# Designing an antibody against holo-[acyl-carrier-protein] synthase

The target is holo-[acyl-carrier-protein] synthase from Gammaproteobacteria: MMPTGTGIDIVEVERIKTILAQKNGPRFMQKILHASEISECQSYSNQAAYVAKRFAVKEAMAKALGTGIGTQLAFTDMYVEHDALGKPELKFTQDCTQRLNLQDKHVLLSIADEAAYAVAHVMLFAK

The starting binder is an antibody Fv: VH: QVHLQQSGAELLRPGTSVKMSCKASGYTFTDYELGWTKQRPGHGLEWIGDILPALDVINYNEKFKGKATLTADKSSSTAYMQFSSLTSEDSAIYYCAREIPDPDDPDDKEYWGQGTSVTVSS VL: DIILTQDELSNPVTSGESVSISCRSSKSLLNSKGENELNWFLQRPGQSPQLLIYLASYRYSGVSDRFSGSGSGTDFTLEISRVKAEDVGVYYCQQSYGAEITFGGGTKLEIK

In silico complex, binder last:
């Protein structure tokens, strides 16, 4: 079985922290995070790290598809949930799933971070 | 001193495209969102979209998706907006602006370009 | 889309009087920090818009204390005291709460 796409992205956490500290920081979160992620993020002490990881995930997915972020795939079309074992899973709105035929794909996600960076890797396989 | 210099007036035919520029100076171009706003004669202001050059984060007014394309060249500190499939309704003045300053910094001001006039002849 | 509605002024204003300009939002503009993401701009004839008030009530640097903003959530007011000839123009409210920015339709101020 061969992957049909792959994407990786790395994000500097300090850059996200600087953006979030600006007057328009709350609006930036509205641009990047799905509503469920905005709610979840409020419970985190290190919001910059949280947002950096989500940004990296969504960029990696856009690279794996080859679409980029835009009309076919927006940041807010995507959100991360965790399974019973705590493994991150990338989820999509119903409209996005239909638009990109994501029901026909396995989307695999891995996230890693250090104090300075967040990294995400996405692999796509046909079902 | 912060300055946003926009490209000159354009006279264009319907069905063509135009790419206009906004060159920034006097601040760190990559660190701030730069927005684009349309104003037709006798009409109000209509936001088109914005770009954050550091991360290439771009947002569009839904009305302008597929019509407008925002880009930025970090090396020249220049933002671009391209409009496709021009019609007479695209005749307007187009402003670039750094619209959301840091209110706690007395030197960090809101800045608008002088505007680019676009005329689409029928 | 967040819709901003501005009322028209019915008549030109006498110099030296006060005037109030309203802006109503279809959705609350109160962000997660407790700030109202509503800004006021003045566009004088032949000029680019200029910022007057940000976050509903804070005067931008260099703006006269004759301008004040108030309101919260969905209802906002710009007040101009001792109106002068230089205040002539169109006043726009703008919301920066959502990912898409929107402007009100504008309120024209004229002096008789």
């Amino acid at each position: 079985m061969m992957p049909t796409g792959t994407g990786i992205d790395i994000v500097e956490v300090e850059r996200i922290k600087t953006i979030l500290a600006q007057k328009n920081g709350p609006r930036f979160m509205q641009k990047i995070l799905h509503a469920s992620e905005i709610s979840e993020c409020q419970s985190y002490s290190n919001q910059a790290a949280y947002v950096a990881k989500r940004f990296a995930v969504k960029e990696a997915m856009a690279k794996a598809l080859g679409t980029g972020i835009g009309t076919q795939l927006a940041f807010t079309d995507m959100y991360v949930e965790h399974d019973a074992l705590g493994k991150p899973e990338l989820k999509f709105t119903q409209d996005c799933t239909q638009r990109l035929n994501l029901q026909d794909k396995h989307v695999l996600l891995s996230i890693a971070d250090e104090a300075a960076y967040a990294v995400a890797h996405v692999m796509l396989f046909a079902k | 001193q912060v300055h946003l210099q926009q490209s000159g007036a354009e006279l264009l035919r319907p069905g063509t495209s135009v790419k206009m520029s906004c060159k920034a100076s006097g601040y760190t171009f990559t660190d701030y969102e730069l927005g684009w706003t349309k104003q037709r004669p006798g009409h109000g202001l209509e936001w088109i979209g914005d770009i954050l050059p550091a991360l290439d984060v771009i947002n569009y007014n839904e009305k302008f998706k597929g019509k407008a394309t925002l880009t930025a060249d970090k090396s020249s500190s220049t933002a671009y907006m391209q409009f496709s499939s021009l019609t007479s309704e695209d005749s307007a003045i187009y402003y670039c602006a750094r619209e959301i300053p840091d209110p706690d910094d007395p030197d960090d001001k809101e800045y608008w370009g002088q505007g680019t006039s676009v005329t689409v002849s029928s | 889309d967040i819709i901003l509605t501005q009322d028209e002024l019915s008549n030109p204003v006498t110099s030296g009087e006060s005037v109030s300009i309203s802006c109503r939002s279809s959705k609350s503009l109160l962000n997660s920090k407790g700030e109202n993401e509503l800004n006021w701009f003045l566009q004088r004839p032949g000029q680019s818009p200029q910022l007057l008030i940000y976050l509903a009530s804070y005067r931008y640097s260099g703006v006269s204390d004759r301008f004040s903003g108030s309101g919260s959530g969905t209802d906002f007011t710009l007040e101009i005291s001792r109106v002068k000839a230089e205040d002539v123009g169109v006043y726009y409210c703008q919301q920066s709460y959502g990912a898409e920015i929107t402007f009100g339709g504008g309120t024209k101020l004229e002096i008789k």

The site is mostly helical. It includes the target's basic Arg15, Arg27 and Lys31, its hydrophobic Ile19, Phe28, Ile32, Phe55 and Phe75, and a loop carrying Gln22, Lys23 and Asn24. Numbering runs sequentially along each chain and follows no antibody scheme.

Every structure here, and every gain, loss or neutral result, is computed rather than measured. Each mutant is made from and compared with the working design, the best so far, which is initially the starting Fv.

## The heavy-chain loops

Q: What does heavy-chain A54G do to the modelled interaction?

A: It gets weaker, and the mutation is not kept. Heavy-chain Ala54, in CDR-H2, only grazes target Arg15, whereas glycine makes a backbone hydrogen bond to it. Heavy-chain Glu99 also gains a salt bridge with target Arg27. These added contacts do not explain the loss, though glycine may make the loop more flexible and costlier to hold in place.

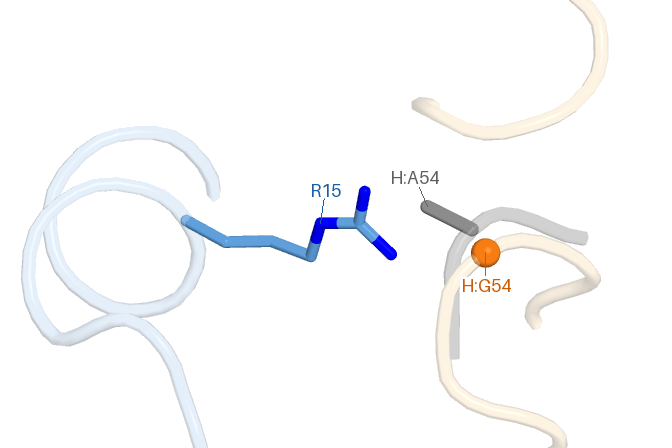
Heavy-chain A54G is shown beside target Arg15, with the old side chain gray, the new one orange and the target blue. Here and below, any dashes link polar atoms that lie close in one sampled model; the text goes by what most predictions agree on, which may be fewer bonds.

Q: How does the mutant with heavy-chain L55F/V57M and light-chain I101F fare?

A: It is far less likely to bind, by the model, and is dropped. In the working design, heavy-chain Leu55 rests against target Arg15, Ile19, Phe28 and Phe55, and heavy-chain Val57 against target Ile32, Phe55 and Phe75. Light-chain Ile101 lies along target Arg27. The mutant cannot be placed reliably on the target. Its replacements are hydrophobic but larger, so crowding is plausible, although no single mutation can be blamed.

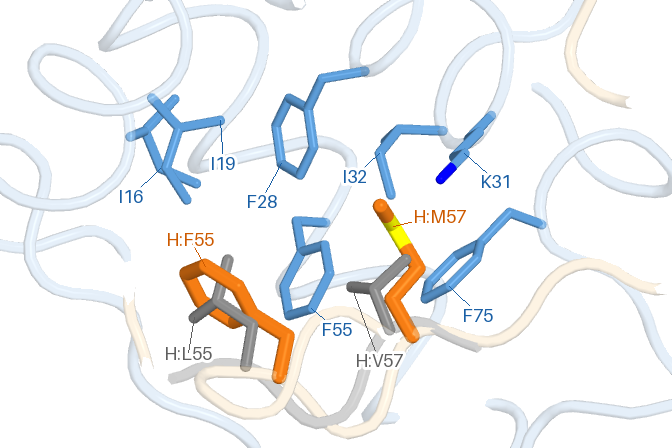
Heavy-chain L55F/V57M is shown with target Ile16, Ile19, Phe28, Lys31, Ile32, Phe55 and Phe75.

Q: What follows from heavy-chain E33Q/D50S/P101L?

A: The calculation strongly disfavors it, so the working design stands. Heavy-chain Glu33 in CDR-H1 and Asp50 in CDR-H2 each form salt bridges with target Arg27 and Lys31, and the glutamate also hydrogen-bonds to target Asn24. Heavy-chain Pro101, in CDR-H3, has only marginal contact with target Lys23. Glutamine and serine are polar but uncharged, which may be why no dependable complex emerges. Replacing the proline could also contribute.

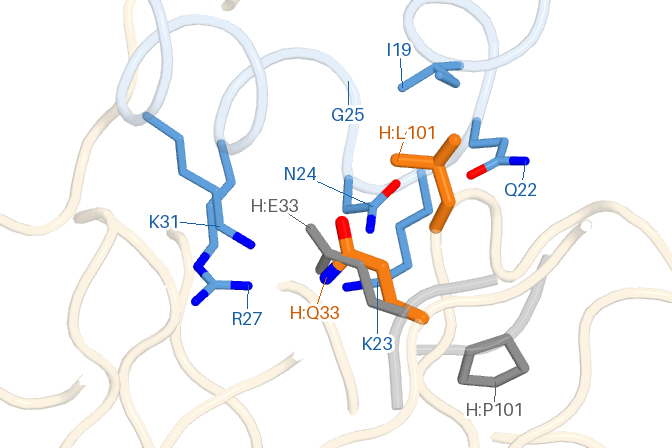
Heavy-chain E33Q/P101L is overlaid on the working design's pose, near target Gln22, Lys23, Asn24, Arg27 and Lys31.

## CDR-L3 and the surrounding loops

Q: What happens when heavy-chain E33R joins light-chain Y97K/A99I?

A: This mutant is predicted to bind much more weakly and is set aside. Before the change, light-chain Tyr97 skims target Arg27 and Gln30, while light-chain Ala99 makes a backbone hydrogen bond to target Arg27 and leans on target Lys31. The new contacts are too uncertain to describe. Arginine reverses the charge of heavy-chain Glu33 beside those basic residues, and lysine adds further positive charge, so repulsion is a reasonable inference.

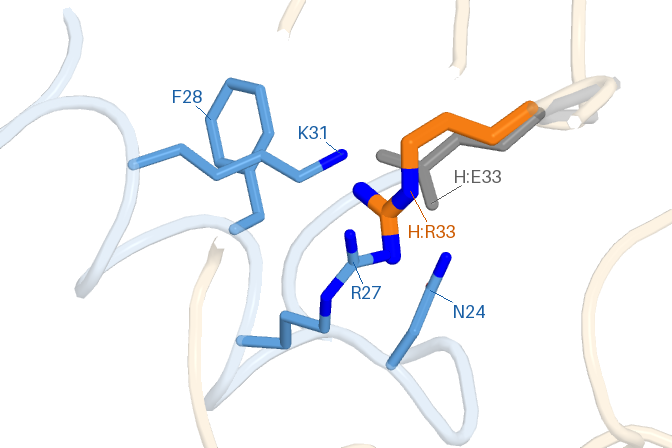
Heavy-chain E33R is overlaid on the working design's pose, with target Asn24, Arg27, Phe28 and Lys31.

Q: How does light-chain L55K/Y97D/G98D compare with the working design?

A: The modelled interaction gets much weaker, and the mutant is discarded. Light-chain Lys55, in CDR-L2, reaches target Lys23, where leucine has no lasting contact. Light-chain Asp97 only brushes target Gln30, and light-chain Asp98 keeps glycine's backbone hydrogen bond to target Arg27. Heavy-chain Glu99 gains a salt bridge to that arginine, but heavy-chain Pro103 leaves target Lys23, and light-chain Asn31 and Lys33 leave target Pro26. The lost packing may outweigh the gains.

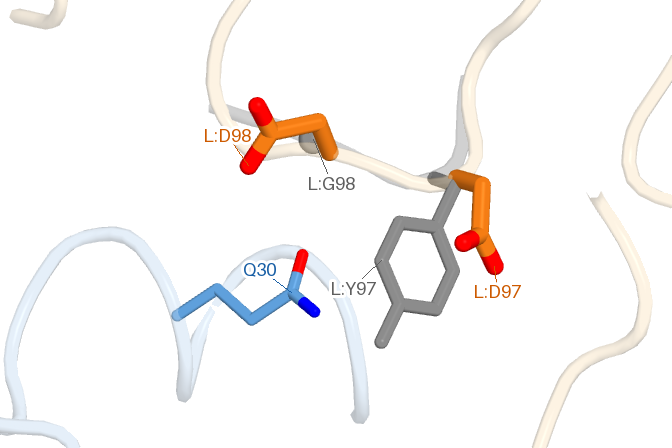
Light-chain Y97D/G98D is shown with target Gln30.

Q: What is the effect of heavy-chain D102N with light-chain S32N/S96D?

A: The mutant is predicted to bind more tightly and becomes the working design. Light-chain Ser96 scarcely reaches target Lys23 and Arg27, but aspartate forms a salt bridge with the lysine. Heavy-chain position 102 has no steady contact before or after, and light-chain position 32 stays peripheral, near target Gln42 and now Pro26.

Elsewhere, heavy-chain Glu99 pairs with target Arg27 and heavy-chain Pro101 settles against target Gln22. Heavy-chain Asp31 loses its backbone hydrogen bond to that glutamine, and heavy-chain Leu52 withdraws from target Ile19 and Phe28. The new charge pair with target Lys23 is an appealing explanation, but S96D is never tested alone.

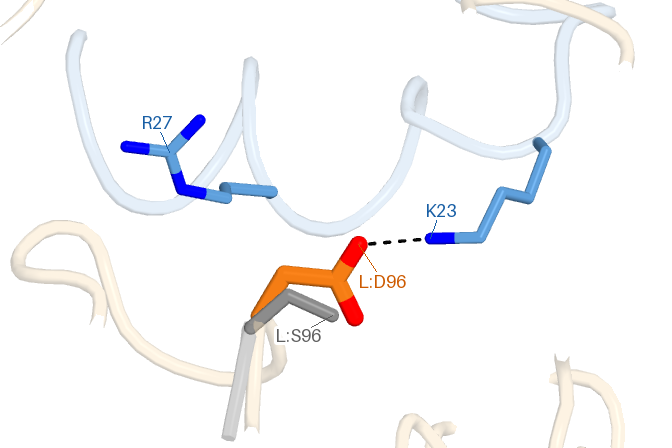
Light-chain S96D is shown with target Lys23 and Arg27.

## Around target Pro26 and Arg27

Q: Where does heavy-chain D50N with light-chain N31Q leave the design?

A: The pair is strongly disfavored by the calculation and is not carried forward. Heavy-chain Asp50 pairs with target Arg27 and Lys31, and light-chain Asn31, in CDR-L1, sits against target Pro26. With both replaced, the model finds no convincing binding position. Asparagine has nearly aspartate's shape without its charge, which suggests that the charge matters, though the longer glutamine could also interfere.

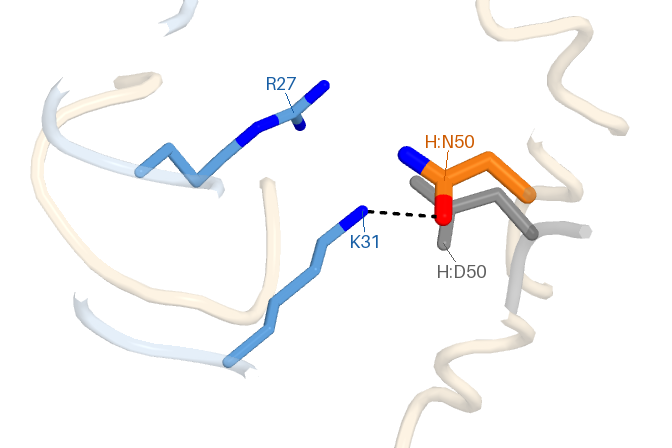
Heavy-chain D50N is shown with target Arg27 and Lys31.

Q: How does the model respond to heavy-chain A54W with light-chain K33W?

A: It predicts weaker binding, so neither mutation is kept. Heavy-chain Trp54 covers target Arg15, Ile16 and Ile19, well beyond alanine's reach. Light-chain Trp33 keeps lysine's contact with target Pro26 and adds Met29. Heavy-chain Thr30, Tyr32 and Leu52 gain contacts with target Arg15, Gln22 and Phe28, respectively.

However, heavy-chain Leu55 loses target Arg15, heavy-chain Pro101 loses target Gln22, and light-chain Ala99 loses target Lys31. The large rings may gain their contacts at the expense of the surrounding fit.

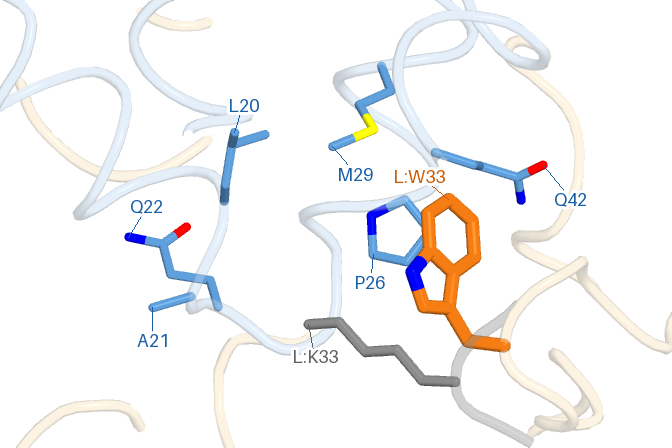
Light-chain K33W is shown with target Leu20, Ala21, Gln22, Pro26, Met29 and Gln42.

Q: What comes of heavy-chain E33L with light-chain A99D?

A: Binding is far less likely, by the model, and the working design is unchanged. Leucine cannot reproduce the salt bridges of heavy-chain Glu33 with target Arg27 and Lys31, or its hydrogen bond to target Asn24. Aspartate adds size and charge where light-chain Ala99 fits against target Gln30 and Lys31. The mutant has no reliable pose, and either change could be responsible.

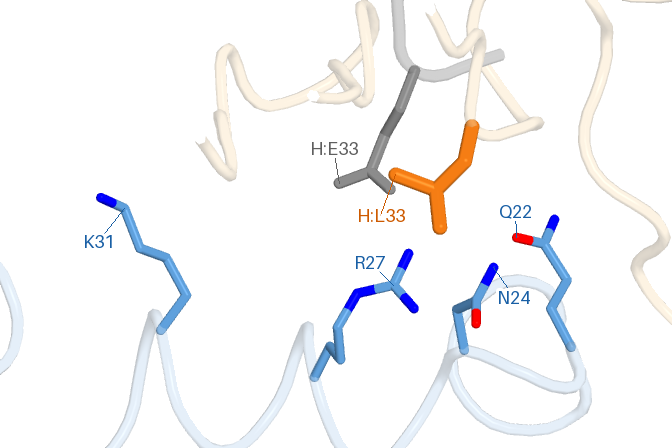
Heavy-chain E33L is shown with target Gln22, Asn24, Arg27 and Lys31.

## CDR-H3, CDR-H2 and their neighbors

Q: What does heavy-chain P101K do on its own?

A: The modelled interaction gets stronger, and P101K joins the working design. Like proline, heavy-chain Lys101 lies against target Gln22 and shares a backbone-to-backbone hydrogen bond with target Lys23. Heavy-chain Glu33 meanwhile loses its hydrogen bond to target Asn24. The gain belongs to this mutation, but the contacts do not account for it.

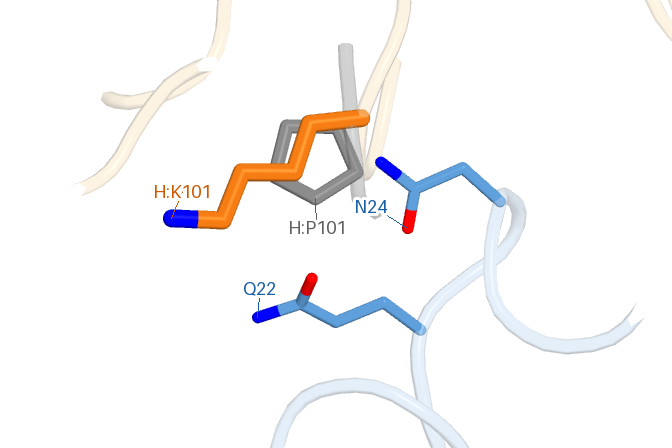
Heavy-chain P101K is shown with target Gln22 and Asn24.

Q: How does heavy-chain L55G fare alongside light-chain N31D/A99S?

A: The mutant is predicted to bind far more weakly and is dropped. Glycine removes the side chain with which heavy-chain Leu55 meets target Arg15, Phe28 and Phe55. Light-chain Asn31, against target Pro26, becomes charged, and light-chain Ala99, against target Gln30 and Lys31, becomes polar. No trustworthy structure results. Lost hydrophobic packing is a plausible cause that cannot be separated from the light-chain changes.

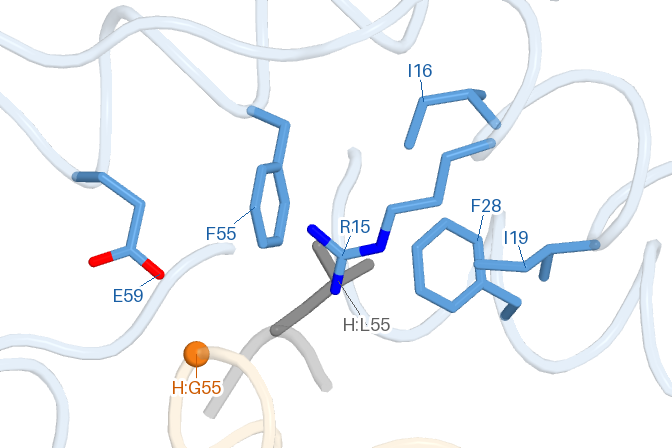
Heavy-chain L55G is shown with target Arg15, Ile16, Ile19, Phe28, Phe55 and Glu59.

Q: What is the outcome of heavy-chain E33L/D50Y with light-chain N32A?

A: It is heavily disfavored by the calculation and is not retained. Both heavy-chain acids facing target Arg27 and Lys31 give way to uncharged side chains, while light-chain Asn32 has only a glancing contact with target Gln42 to lose. The model cannot settle on a complex. As in the other mutants lacking either acid, lost charge pairing is the likeliest reading.

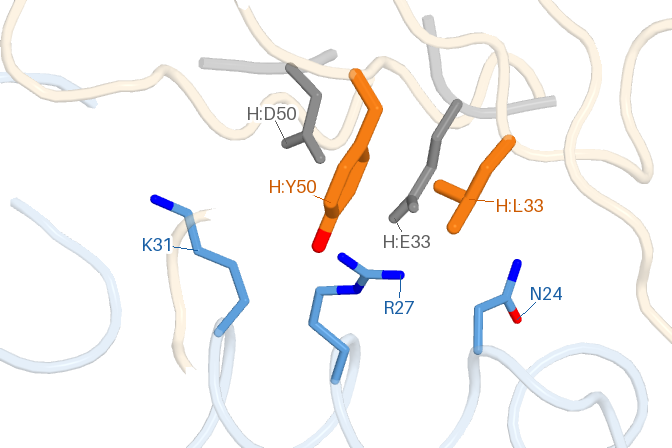
Heavy-chain E33L/D50Y is shown with target Asn24, Arg27 and Lys31.

## From target Leu20 to Gln30

Q: What happens with heavy-chain E99D and light-chain E37N?

A: This mutant is more likely to bind, by the model, and becomes the working design. Heavy-chain Glu99 pairs with target Arg27, whereas the shorter aspartate pairs with target Lys23. Light-chain Glu37 gives up its own salt bridge to that lysine, and asparagine makes no lasting contact.

Light-chain Lys33 gains hydrogen bonds to the backbone of target Ala21 and Gln22, and light-chain Tyr54 comes against target Lys23, while heavy-chain Asn102 loses a contact with target Gln22. Exchanging the lysine's acidic partner may seat the target loop better, but the two mutations are only tested together.

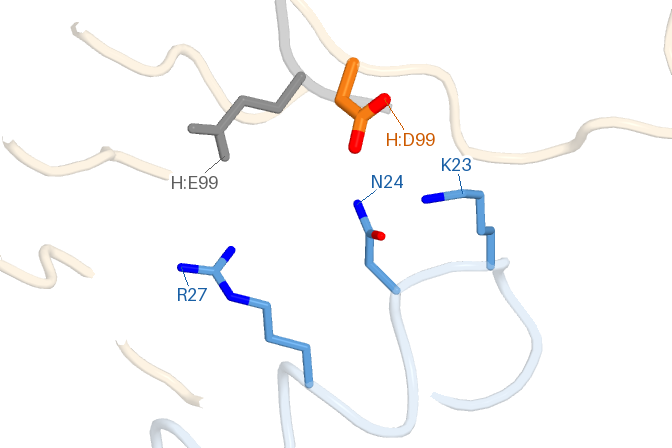
Heavy-chain E99D is shown with target Lys23, Asn24 and Arg27.

Q: How does heavy-chain T28N with light-chain K33R compare?

A: Predicted binding is about the same, so the working design stays. Heavy-chain position 28 has no steady target contact with either residue. Light-chain Lys33 hydrogen-bonds to the backbone of target Leu20, Ala21 and Gln22. Arginine trades target Ala21 for Lys23 and still rests on target Pro26. Heavy-chain Asp99 gains a hydrogen bond to target Asn24, while light-chain Tyr54 loses target Lys23. Either long, basic side chain seems able to serve this stretch of backbone.

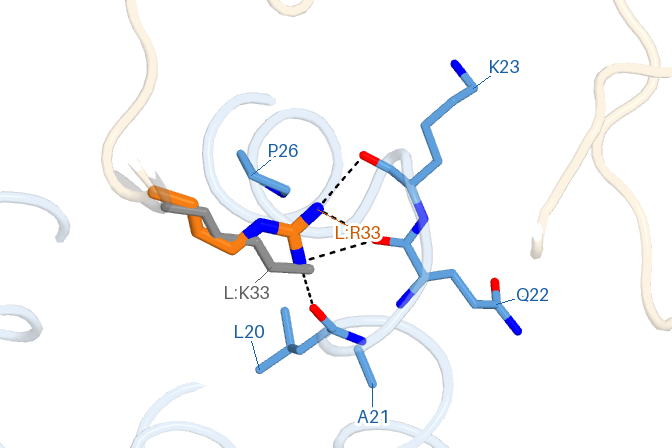
Light-chain K33R is shown with target Leu20, Ala21, Gln22, Lys23 and Pro26.

Q: What is the effect of light-chain Y97F?

A: The modelled interaction is essentially unchanged, and the mutation is not adopted. Both rings only skim target Arg27 and Gln30, although light-chain Ala99 loses its contact with that glutamine. The tyrosine hydroxyl appears to contribute little.

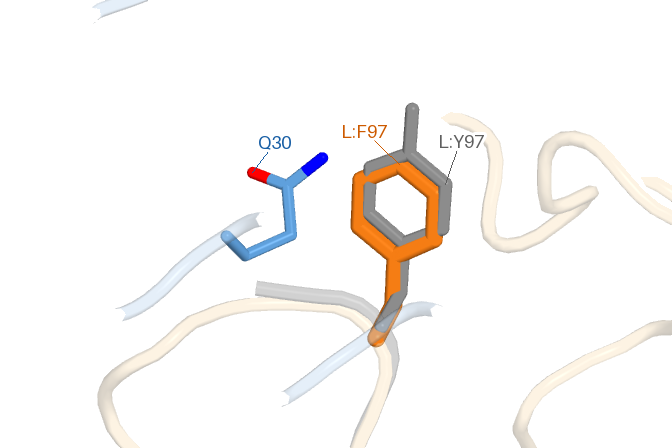
Light-chain Y97F is shown with target Gln30.

## The whole interface

The best design carries heavy-chain E99D/P101K/D102N and light-chain S32N/E37N/S96D. It is predicted to bind much more tightly than the starting Fv, with a confidently modelled interface.

Its sequence is: VH: QVHLQQSGAELLRPGTSVKMSCKASGYTFTDYELGWTKQRPGHGLEWIGDILPALDVINYNEKFKGKATLTADKSSSTAYMQFSSLTSEDSAIYYCARDIKNPDDPDDKEYWGQGTSVTVSS VL: DIILTQDELSNPVTSGESVSISCRSSKSLLNNKGENNLNWFLQRPGQSPQLLIYLASYRYSGVSDRFSGSGSGTDFTLEISRVKAEDVGVYYCQQDYGAEITFGGGTKLEIK

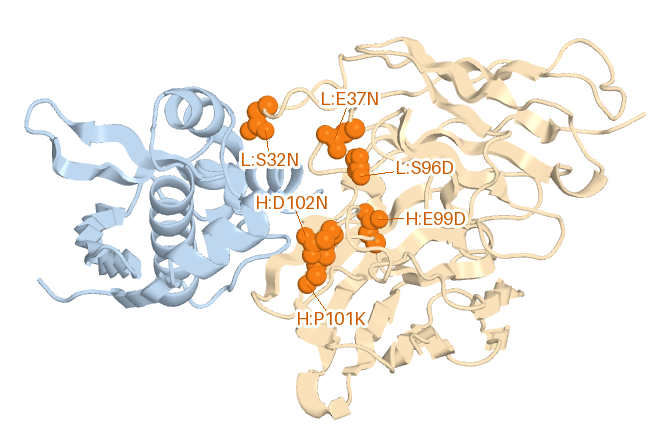
The final complex is shown with the target pale blue, the binder pale orange and the side chains that differ from the start as orange spheres.

The predictions favor well-placed acids facing this target's basic residues: heavy-chain Glu33 and Asp50 for target Arg27 and Lys31, and heavy-chain Asp99 and light-chain Asp96 for target Lys23. Heavy-chain Ile100 and Pro103 and light-chain Tyr54 and Leu55 pack around that lysine. Moderate aliphatic side chains, heavy-chain Leu55 and Val57, suit the target's patch of Phe28, Ile32, Phe55 and Phe75.

Beside the target loop, the calculation prefers lysine to proline at heavy-chain position 101 and accepts lysine or arginine at light-chain position 33. The favored designs keep light-chain Gly98 and Ala99 small, with backbone hydrogen bonds to target Arg27, and keep light-chain Ile101 against that arginine.

The predictions argue against neutralizing or reversing heavy-chain Glu33 or Asp50, enlarging heavy-chain Leu55 and Val57, stripping away that leucine, or replacing heavy-chain Ala54 with glycine or tryptophan. Most of these cautions come from combined mutations, so individual blame remains uncertain. Overall, the model appears to reward matched charge and a close fit more than added bulk.